# Substitutions in a minibinder against a Trichomonas vaginalis flavodoxin family protein

Target sequence: MLERSMIAYATQRGTAAAAAQRFSEILHMPVSSVTDIHPADLKQYNKIVLVVSNYGHGEAPPQCEAFFEEFFAIKDPDYFNGVQFAVFGCGSSKKAPYYLTFTKNVEQKMIELGATKIAEMGFVDSKNPDKSAIETWPVQLKFDEL

Starting binder: FPSEFKSFSEFVKDLTDEVYNNPDLDDLERMDNIGYLIYMLLKYSKKLSPSIIKLIEKLIKDLKKLADKNNDKFSQDEAKELKKMYEEKLKKQ

Structure prediction before any mutation:
Amino acid sequence: MLERSMIAYATQRGTAAAAAQRFSEILHMPVSSVTDIHPADLKQYNKIVLVVSNYGHGEAPPQCEAFFEEFFAIKDPDYFNGVQFAVFGCGSSKKAPYYLTFTKNVEQKMIELGATKIAEMGFVDSKNPDKSAIETWPVQLKFDEL
Amino acid sequence: FPSEFKSFSEFVKDLTDEVYNNPDLDDLERMDNIGYLIYMLLKYSKKLSPSIIKLIEKLIKDLKKLADKNNDKFSQDEAKELKKMYEEKLKKQ
Repeated sequence: MLERSMIAYATQRGTAAAAAQRFSEILHMPVSSVTDIHPADLKQYNKIVLVVSNYGHGEAPPQCEAFFEEFFAIKDPDYFNGVQFAVFGCGSSKKAPYYLTFTKNVEQKMIELGATKIAEMGFVDSKNPDKSAIETWPVQLKFDEL
Repeated sequence: FPSEFKSFSEFVKDLTDEVYNNPDLDDLERMDNIGYLIYMLLKYSKKLSPSIIKLIEKLIKDLKKLADKNNDKFSQDEAKELKKMYEEKLKKQ
């Protein structure tokens, strides 16, 4: 039986990995690092959660560069037709205005490639002690059951 | 590099100033900015000029110093990786 859902994470210092692991527990979805897959592997799922750290001035974490170079190079507007997705960002508000830029770029690219956004972007700020979004945001996700 | 900068040279100047002269950065933020600057110098420089070589070597030294001061394993490992990348790029040019 084909897997229908995936949480994919891109992390620098482990924050996005930890959030993704917690989301896996809440959502009962498998989890993988983007360093272990290619963008084409995401086509086999119809439910995707992306958990990404923001680096520098809106760049991907360097260890994840290979995945995102391939990902942003895709031109086919139907590449992810039938895929439902949501994106969660990790960043530092000390990096304003850049701290959500990469997350927004990933979200916009999924839309350009034909995926359907099913929730507003979530985020956790490393400078804010309130990490409750990690527990509350995944509960809001409502994927179609078909 | 970010499109708001007129040139890579201006980006490097701005980020170098941020790394060394922003009094509001804590050590973790300073380490992150140093690592980012080294990475961008290695990624976007076609050839490493003598002035860029001097800058990269200073930045790697400062990153290691801050990482050791803070016992920050991630930045200690990053400094080693960036030094390896730097040495490989020098060898090829």

All structures and binding effects described here are computed, not measured.

## 1. G35A, Y39I, E78A

Binder Y39 rests against target Y55 and P62 and hydrogen-bonds to target E65. G35 grazes target Y55, and E78 grazes Q12 and Y55. How does replacing all three compare with the starting design, our first template?

Prediction: The candidate underperforms in silico and is set aside. It has no reliable pose, possibly because isoleucine lacks tyrosine's reach and hydroxyl, though the other substitutions may contribute.

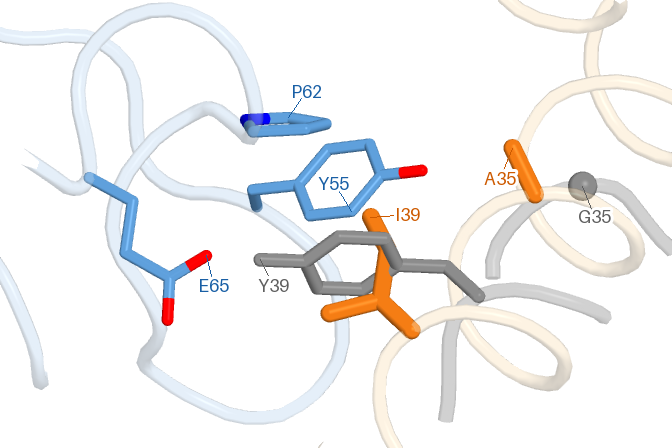
Y39I and G35A near target Y55, P62 and E65, with old side chains gray, new ones orange and target residues blue. The close-ups each come from a single predicted structure, whose polar contacts are dashed; the discussion ignores those that don't recur across predictions.

## 2. L25A, D77N

Neither loop residue L25 nor D77, in the binder's fourth helix, steadily touches the target. Does changing them matter?

Prediction: The pair is predicted to be advantageous, and this candidate becomes the template. Neither new residue makes a steady contact, but binder Y36 gains another hydrogen bond to target H57. Any benefit seems indirect.

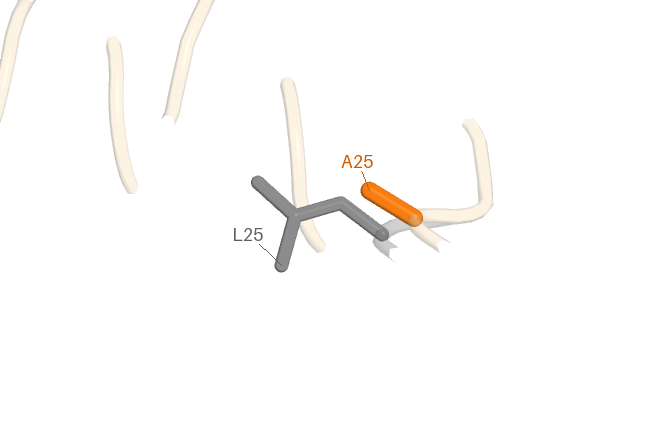
L25A, with no target residue close enough to draw.

## 3. E4D, D72I

Binder E4 lies against target Y98 and hydrogen-bonds to it, while D72 forms a salt bridge with target R13. What follows from shortening one and making the other hydrophobic?

Prediction: This candidate scores far below the template, with no dependable pose. Isoleucine cannot pair with arginine's charge, and aspartate may fall short of target Y98.

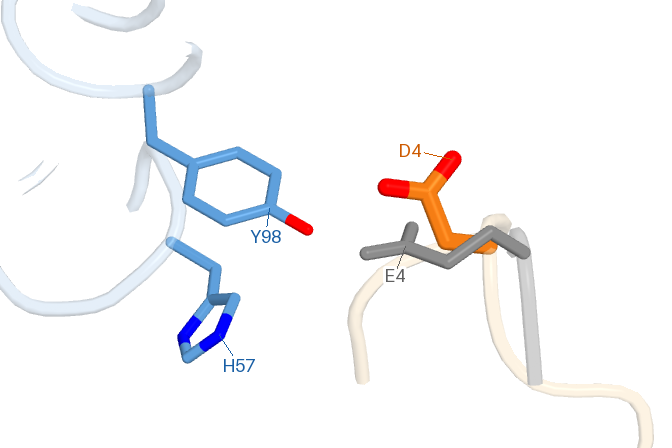
E4D near target H57 and Y98, with the variant laid onto the earlier pose.

## 4. D32N, Y36L, F74Y

Binder D32 pairs with target R13, and F74 leans on target Q12 and R13. Y36 fits against target Y55, G56, H57 and E59, hydrogen-bonding to the last two. How do these three substitutions fare?

Prediction: They are predicted to be severely damaging, and the binder's placement becomes uncertain. Losing both a charge and a well-connected aromatic ring is a plausible cause, but no substitution can be singled out.

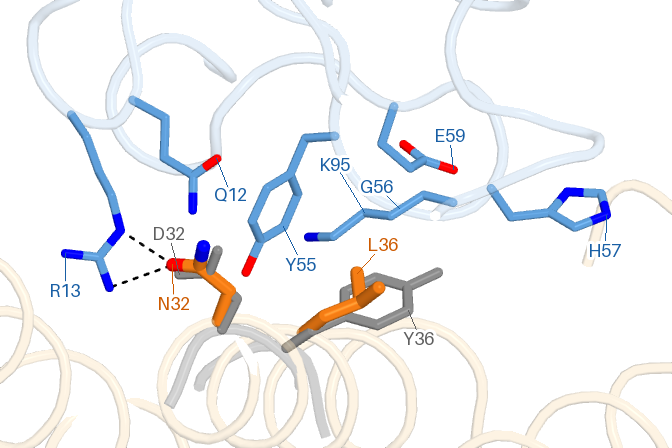
Y36L and D32N amid target Q12, R13, Y55, G56, H57, E59 and K95.

## 5. M40Y, D72Y

Binder M40 only brushes target E59, whereas D72 has its salt bridge to target R13. What does tyrosine do at both positions?

Prediction: The candidate underperforms badly in silico and yields no trustworthy pose. The charge at 72 is again missing, and a ring at 40 might crowd the interface.

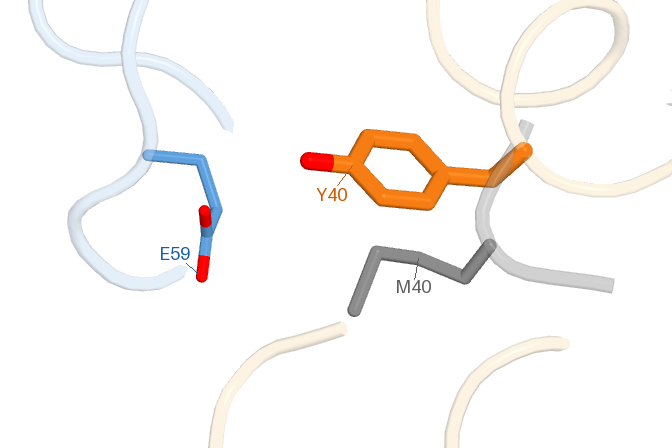
M40Y beside target E59.

## 6. E4R, D26E

Binder E4 contacts target Y98, and loop residue D26 pairs with target K127. What if the first reverses its charge and the second grows longer?

Prediction: The result falls far below the template's score. Neither R4 nor E26 keeps a steady contact, and the modelled binder sits differently. Charge reversal may be the greater disturbance, but it is not tested alone.

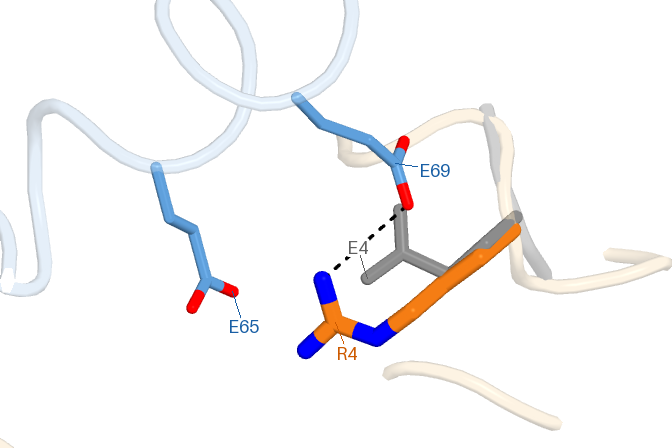
E4R with target E65 and E69, the old binder laid onto the new pose.

## 7. D32E, Y36L

Binder D32 bridges to target R13, and Y36 sits against the target loop from Y55 to E59. What happens with leucine at 36 when position 32 stays acidic?

Prediction: Heavy damage is predicted, with no convincing pose. Both candidates carrying Y36L end this way, suggesting that its ring and hydroxyl matter, although both also alter D32.

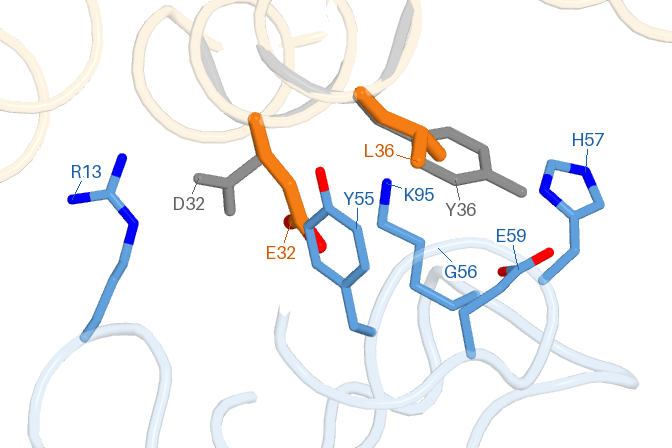
Y36L and D32E near target R13, Y55, G56, H57, E59 and K95, with the variant laid onto the earlier pose.

## 8. Y39V, D72Q

Binder Y39 touches target Y55, P62 and E65, and D72 pairs with target R13. How do a small branched residue and a neutral amide serve instead?

Prediction: The candidate scores far below the template and finds no settled pose. All three replacements of D72 remove its charge and accompany large losses, though always with another substitution. Here valine also gives up tyrosine's hydrogen bond.

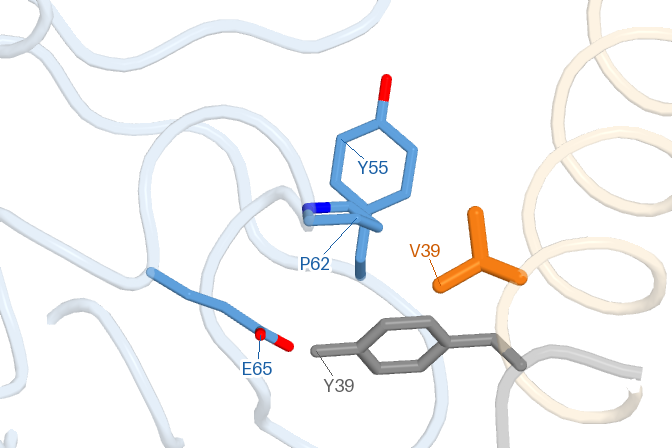
Y39V near target Y55, P62 and E65.

## 9. P2L, D32Y

Binder P2 rests on target H57, and D32 offers a negative charge to target R13. What is the effect of two bulkier residues?

Prediction: This pair underperforms in silico, so the template stays. L2 still touches target H57, while Y32 lies against target Y55 and K95 and hydrogen-bonds to the G56 backbone. These contacts apparently do not repay the loss of the R13 salt bridge, binder D26's bridge to target K127 and binder L28's packing on R13.

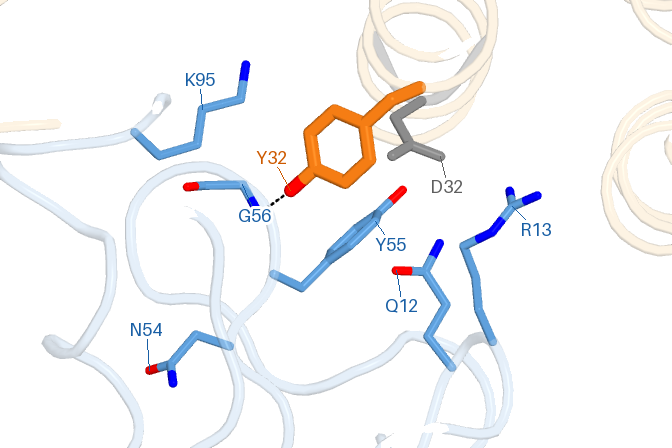
D32Y among target Q12, R13, N54, Y55, G56 and K95.

## 10. N22D, E29D

Binder N22, in a loop, has no steady partner. E29, in the second helix, forms salt bridges with target K94 and K127. What does aspartate bring to each?

Prediction: The candidate outperforms the template in silico and replaces it. D22 now bridges to target K94, while D29 packs against that lysine and still pairs with K127. Giving each lysine its own acid may explain the gain. Binder F5 also picks up target H57 and Y39 packs against target E65, while Y36 loses its extra bond to H57.

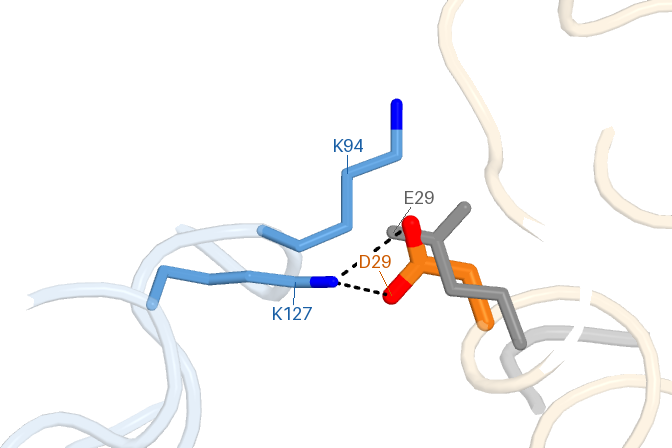
E29D beside target K94 and K127.

## 11. L15N, A25R, S75Y

Binder L15 lies against target H57, A25 grazes target K94, and S75 hydrogen-bonds to target R13. How does this trio perform?

Prediction: It is predicted to be strongly damaging. N15 and R25 make only glancing contacts, and Y75 packs against target R13 without the hydrogen bond. Binder D24, D32 and Y36 gain hydrogen bonds, but the D22 and D32 salt bridges disappear, which probably costs more.

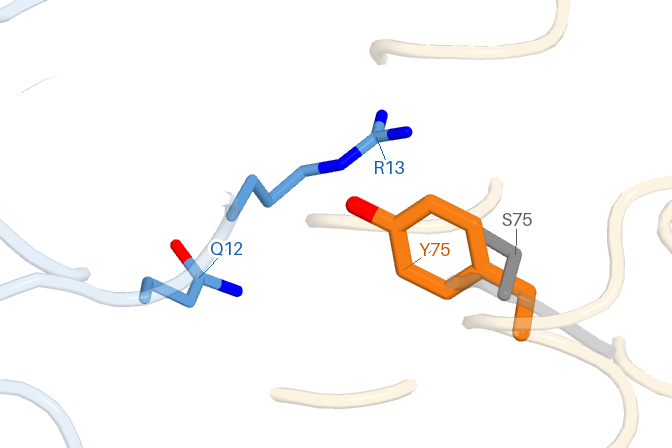
S75Y beside target Q12 and R13.

## 12. P2L, K43N, F74K

Binder P2 touches target H57, K43 pairs with target E65, and F74 covers target Q12 and R13. What comes of changing them together?

Prediction: The candidate scores far below the template, and its pose is unresolved. N43 cannot form a salt bridge, and K74 would put a positive charge beside target R13. Either could be responsible.

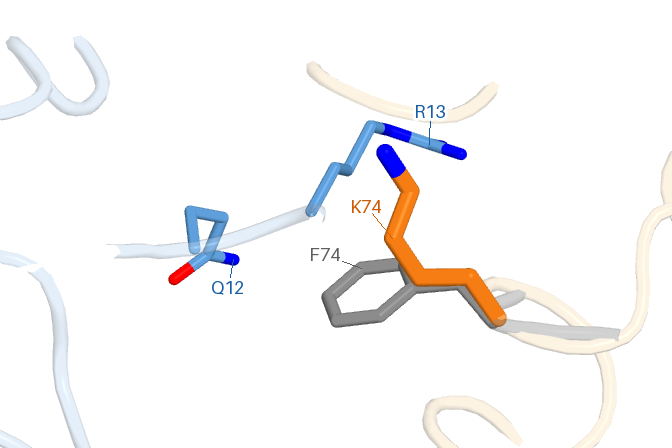
F74K near target Q12 and R13, with the variant laid onto the earlier pose.

## 13. E18M, D29W

Binder E18 lightly touches target H57 and K95, and D29 engages target K94 and K127. How do hydrophobic side chains compare with these acids?

Prediction: They underperform sharply in silico, leaving no credible pose. Bulky, uncharged tryptophan seems ill suited to a site flanked by lysines, though E18M may share the blame.

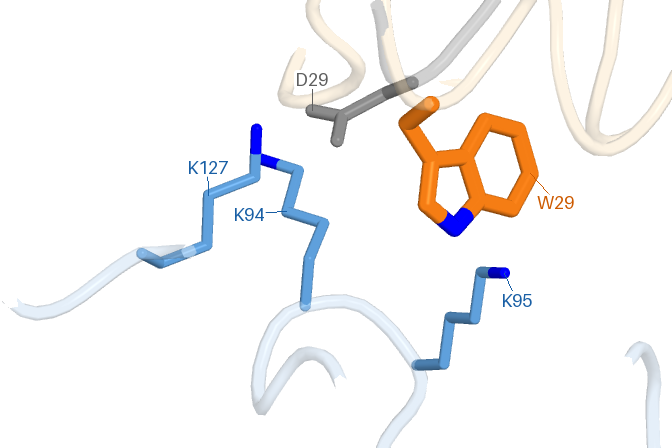
D29W near target K94, K95 and K127.

## 14. D22N, D26E, D32E

Binder D22, D26 and D32 pair with target K94, K127 and R13, respectively. What if one is neutralized and two are lengthened?

Prediction: A large loss is predicted. E26 keeps its bridge, but N22 has no steady contact and E32 only skims target R13 and K95. Binder D29 adds a bridge to K94, while L28 and Y39 lose some packing. Length, as well as charge, appears to matter at 32.

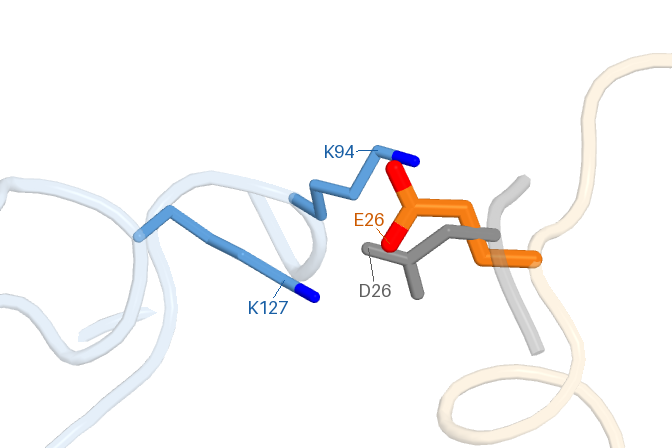
D26E near target K94 and K127.

## 15. F5N, D14Q, K65E

Binder F5 rests on target H57, which D14 in the first helix just grazes. Binder K65, in the third helix, has no steady contact. Where do these substitutions lead?

Prediction: The candidate scores above the template and takes its place. Q14 packs against target H57 and hydrogen-bonds to Y98, while binder N5 and E65 make no steady contact, and P2 and E4 let go. The longer glutamine may take over the job of the binder's N-terminal loop, though its effect is not isolated.

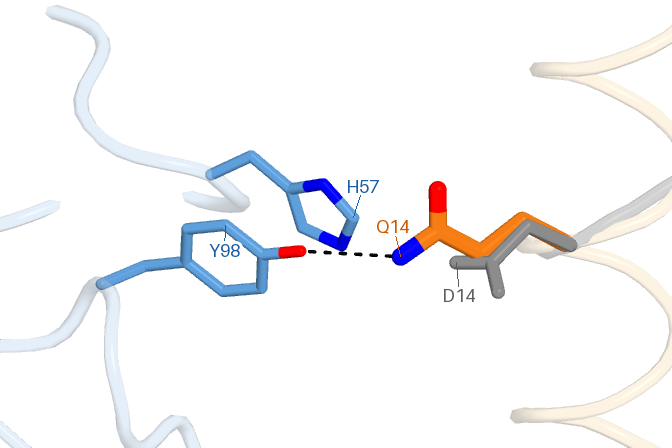
D14Q beside target H57 and Y98.

## 16. D22N, Y39H

Binder D22 bridges to target K94, and Y39 contacts target Y55, P62 and E65. What is the result with an amide and a smaller ring?

Prediction: This candidate underperforms in silico and is not kept. H39 touches target P62 and hydrogen-bonds to Y55 but misses E65. Binder N22 has no steady partner, and D29 stops packing on target K94. Weaker engagement at both sites likely accounts for the drop.

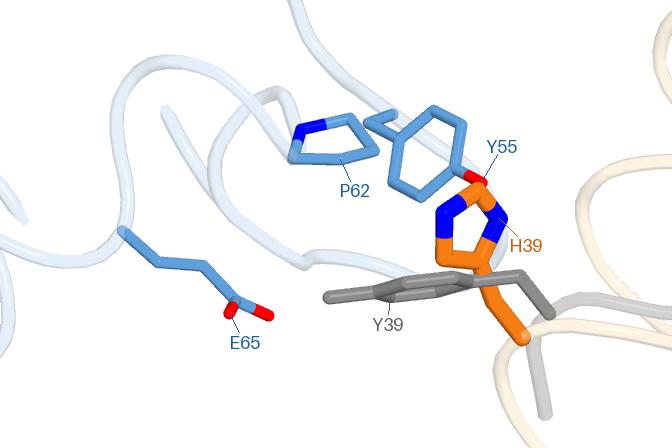
Y39H near target Y55, P62 and E65.

## 17. E18S, D24P

In the present template, binder E18 hydrogen-bonds to target H57, and D24 grazes target K94. How do serine and proline fare?

Prediction: The pair is predicted to be highly damaging. Neither new residue holds a steady contact, binder Q14 and L15 both leave target H57, and Q14 loses its bond to Y98. Serine may be too short, or proline may bend the loop and shift the first helix.

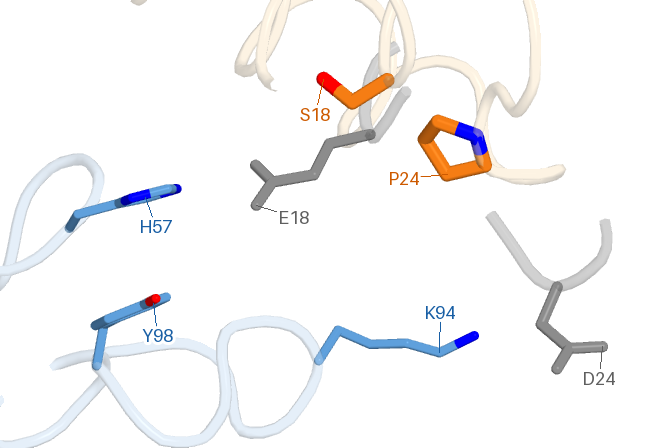
E18S and D24P near target H57, K94 and Y98.

## What the target wants from a binder

The best design is candidate 15, which carries F5N, D14Q, N22D, L25A, E29D, K65E and D77N. It scores far above the starting design in silico, with a confidently predicted interface.

Final binder: FPSENKSFSEFVKQLTDEVYNDPDADDLDRMDNIGYLIYMLLKYSKKLSPSIIKLIEKLIKDLKELADKNNDKFSQNEAKELKKMYEEKLKKQ

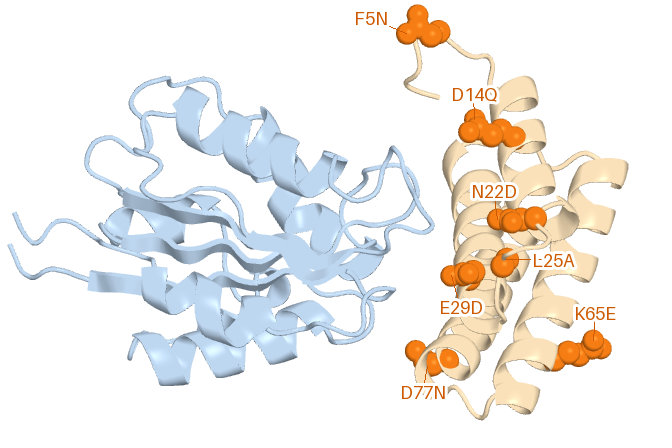
The final complex, with the target pale blue, the binder pale orange and side chains that differ from the start as orange spheres.

The predictions favor short acids facing the target's positive residues: binder D22 for K94, D26 and D29 for K127, and D32 and D72 for R13. Binder L28 and F74 also pack on target R13, S75 hydrogen-bonds to it, and N33 bonds to target K95.

They also favor tyrosines at binder 36 and 39, which combine packing with hydrogen bonds along the target's Y55 to E65 stretch, with binder K43 pairing with target E65. Target H57 is best served by binder F11, Q14, L15 and E18, a mix of hydrophobic and long polar side chains, with Q14 also reaching target Y98.

The changes to avoid, according to these predictions, are removing the interface's negative charges, lengthening D32, trading either tyrosine for an aliphatic residue and placing a positive charge near target R13. Every candidate combines substitutions, so each single-position preference remains an inference.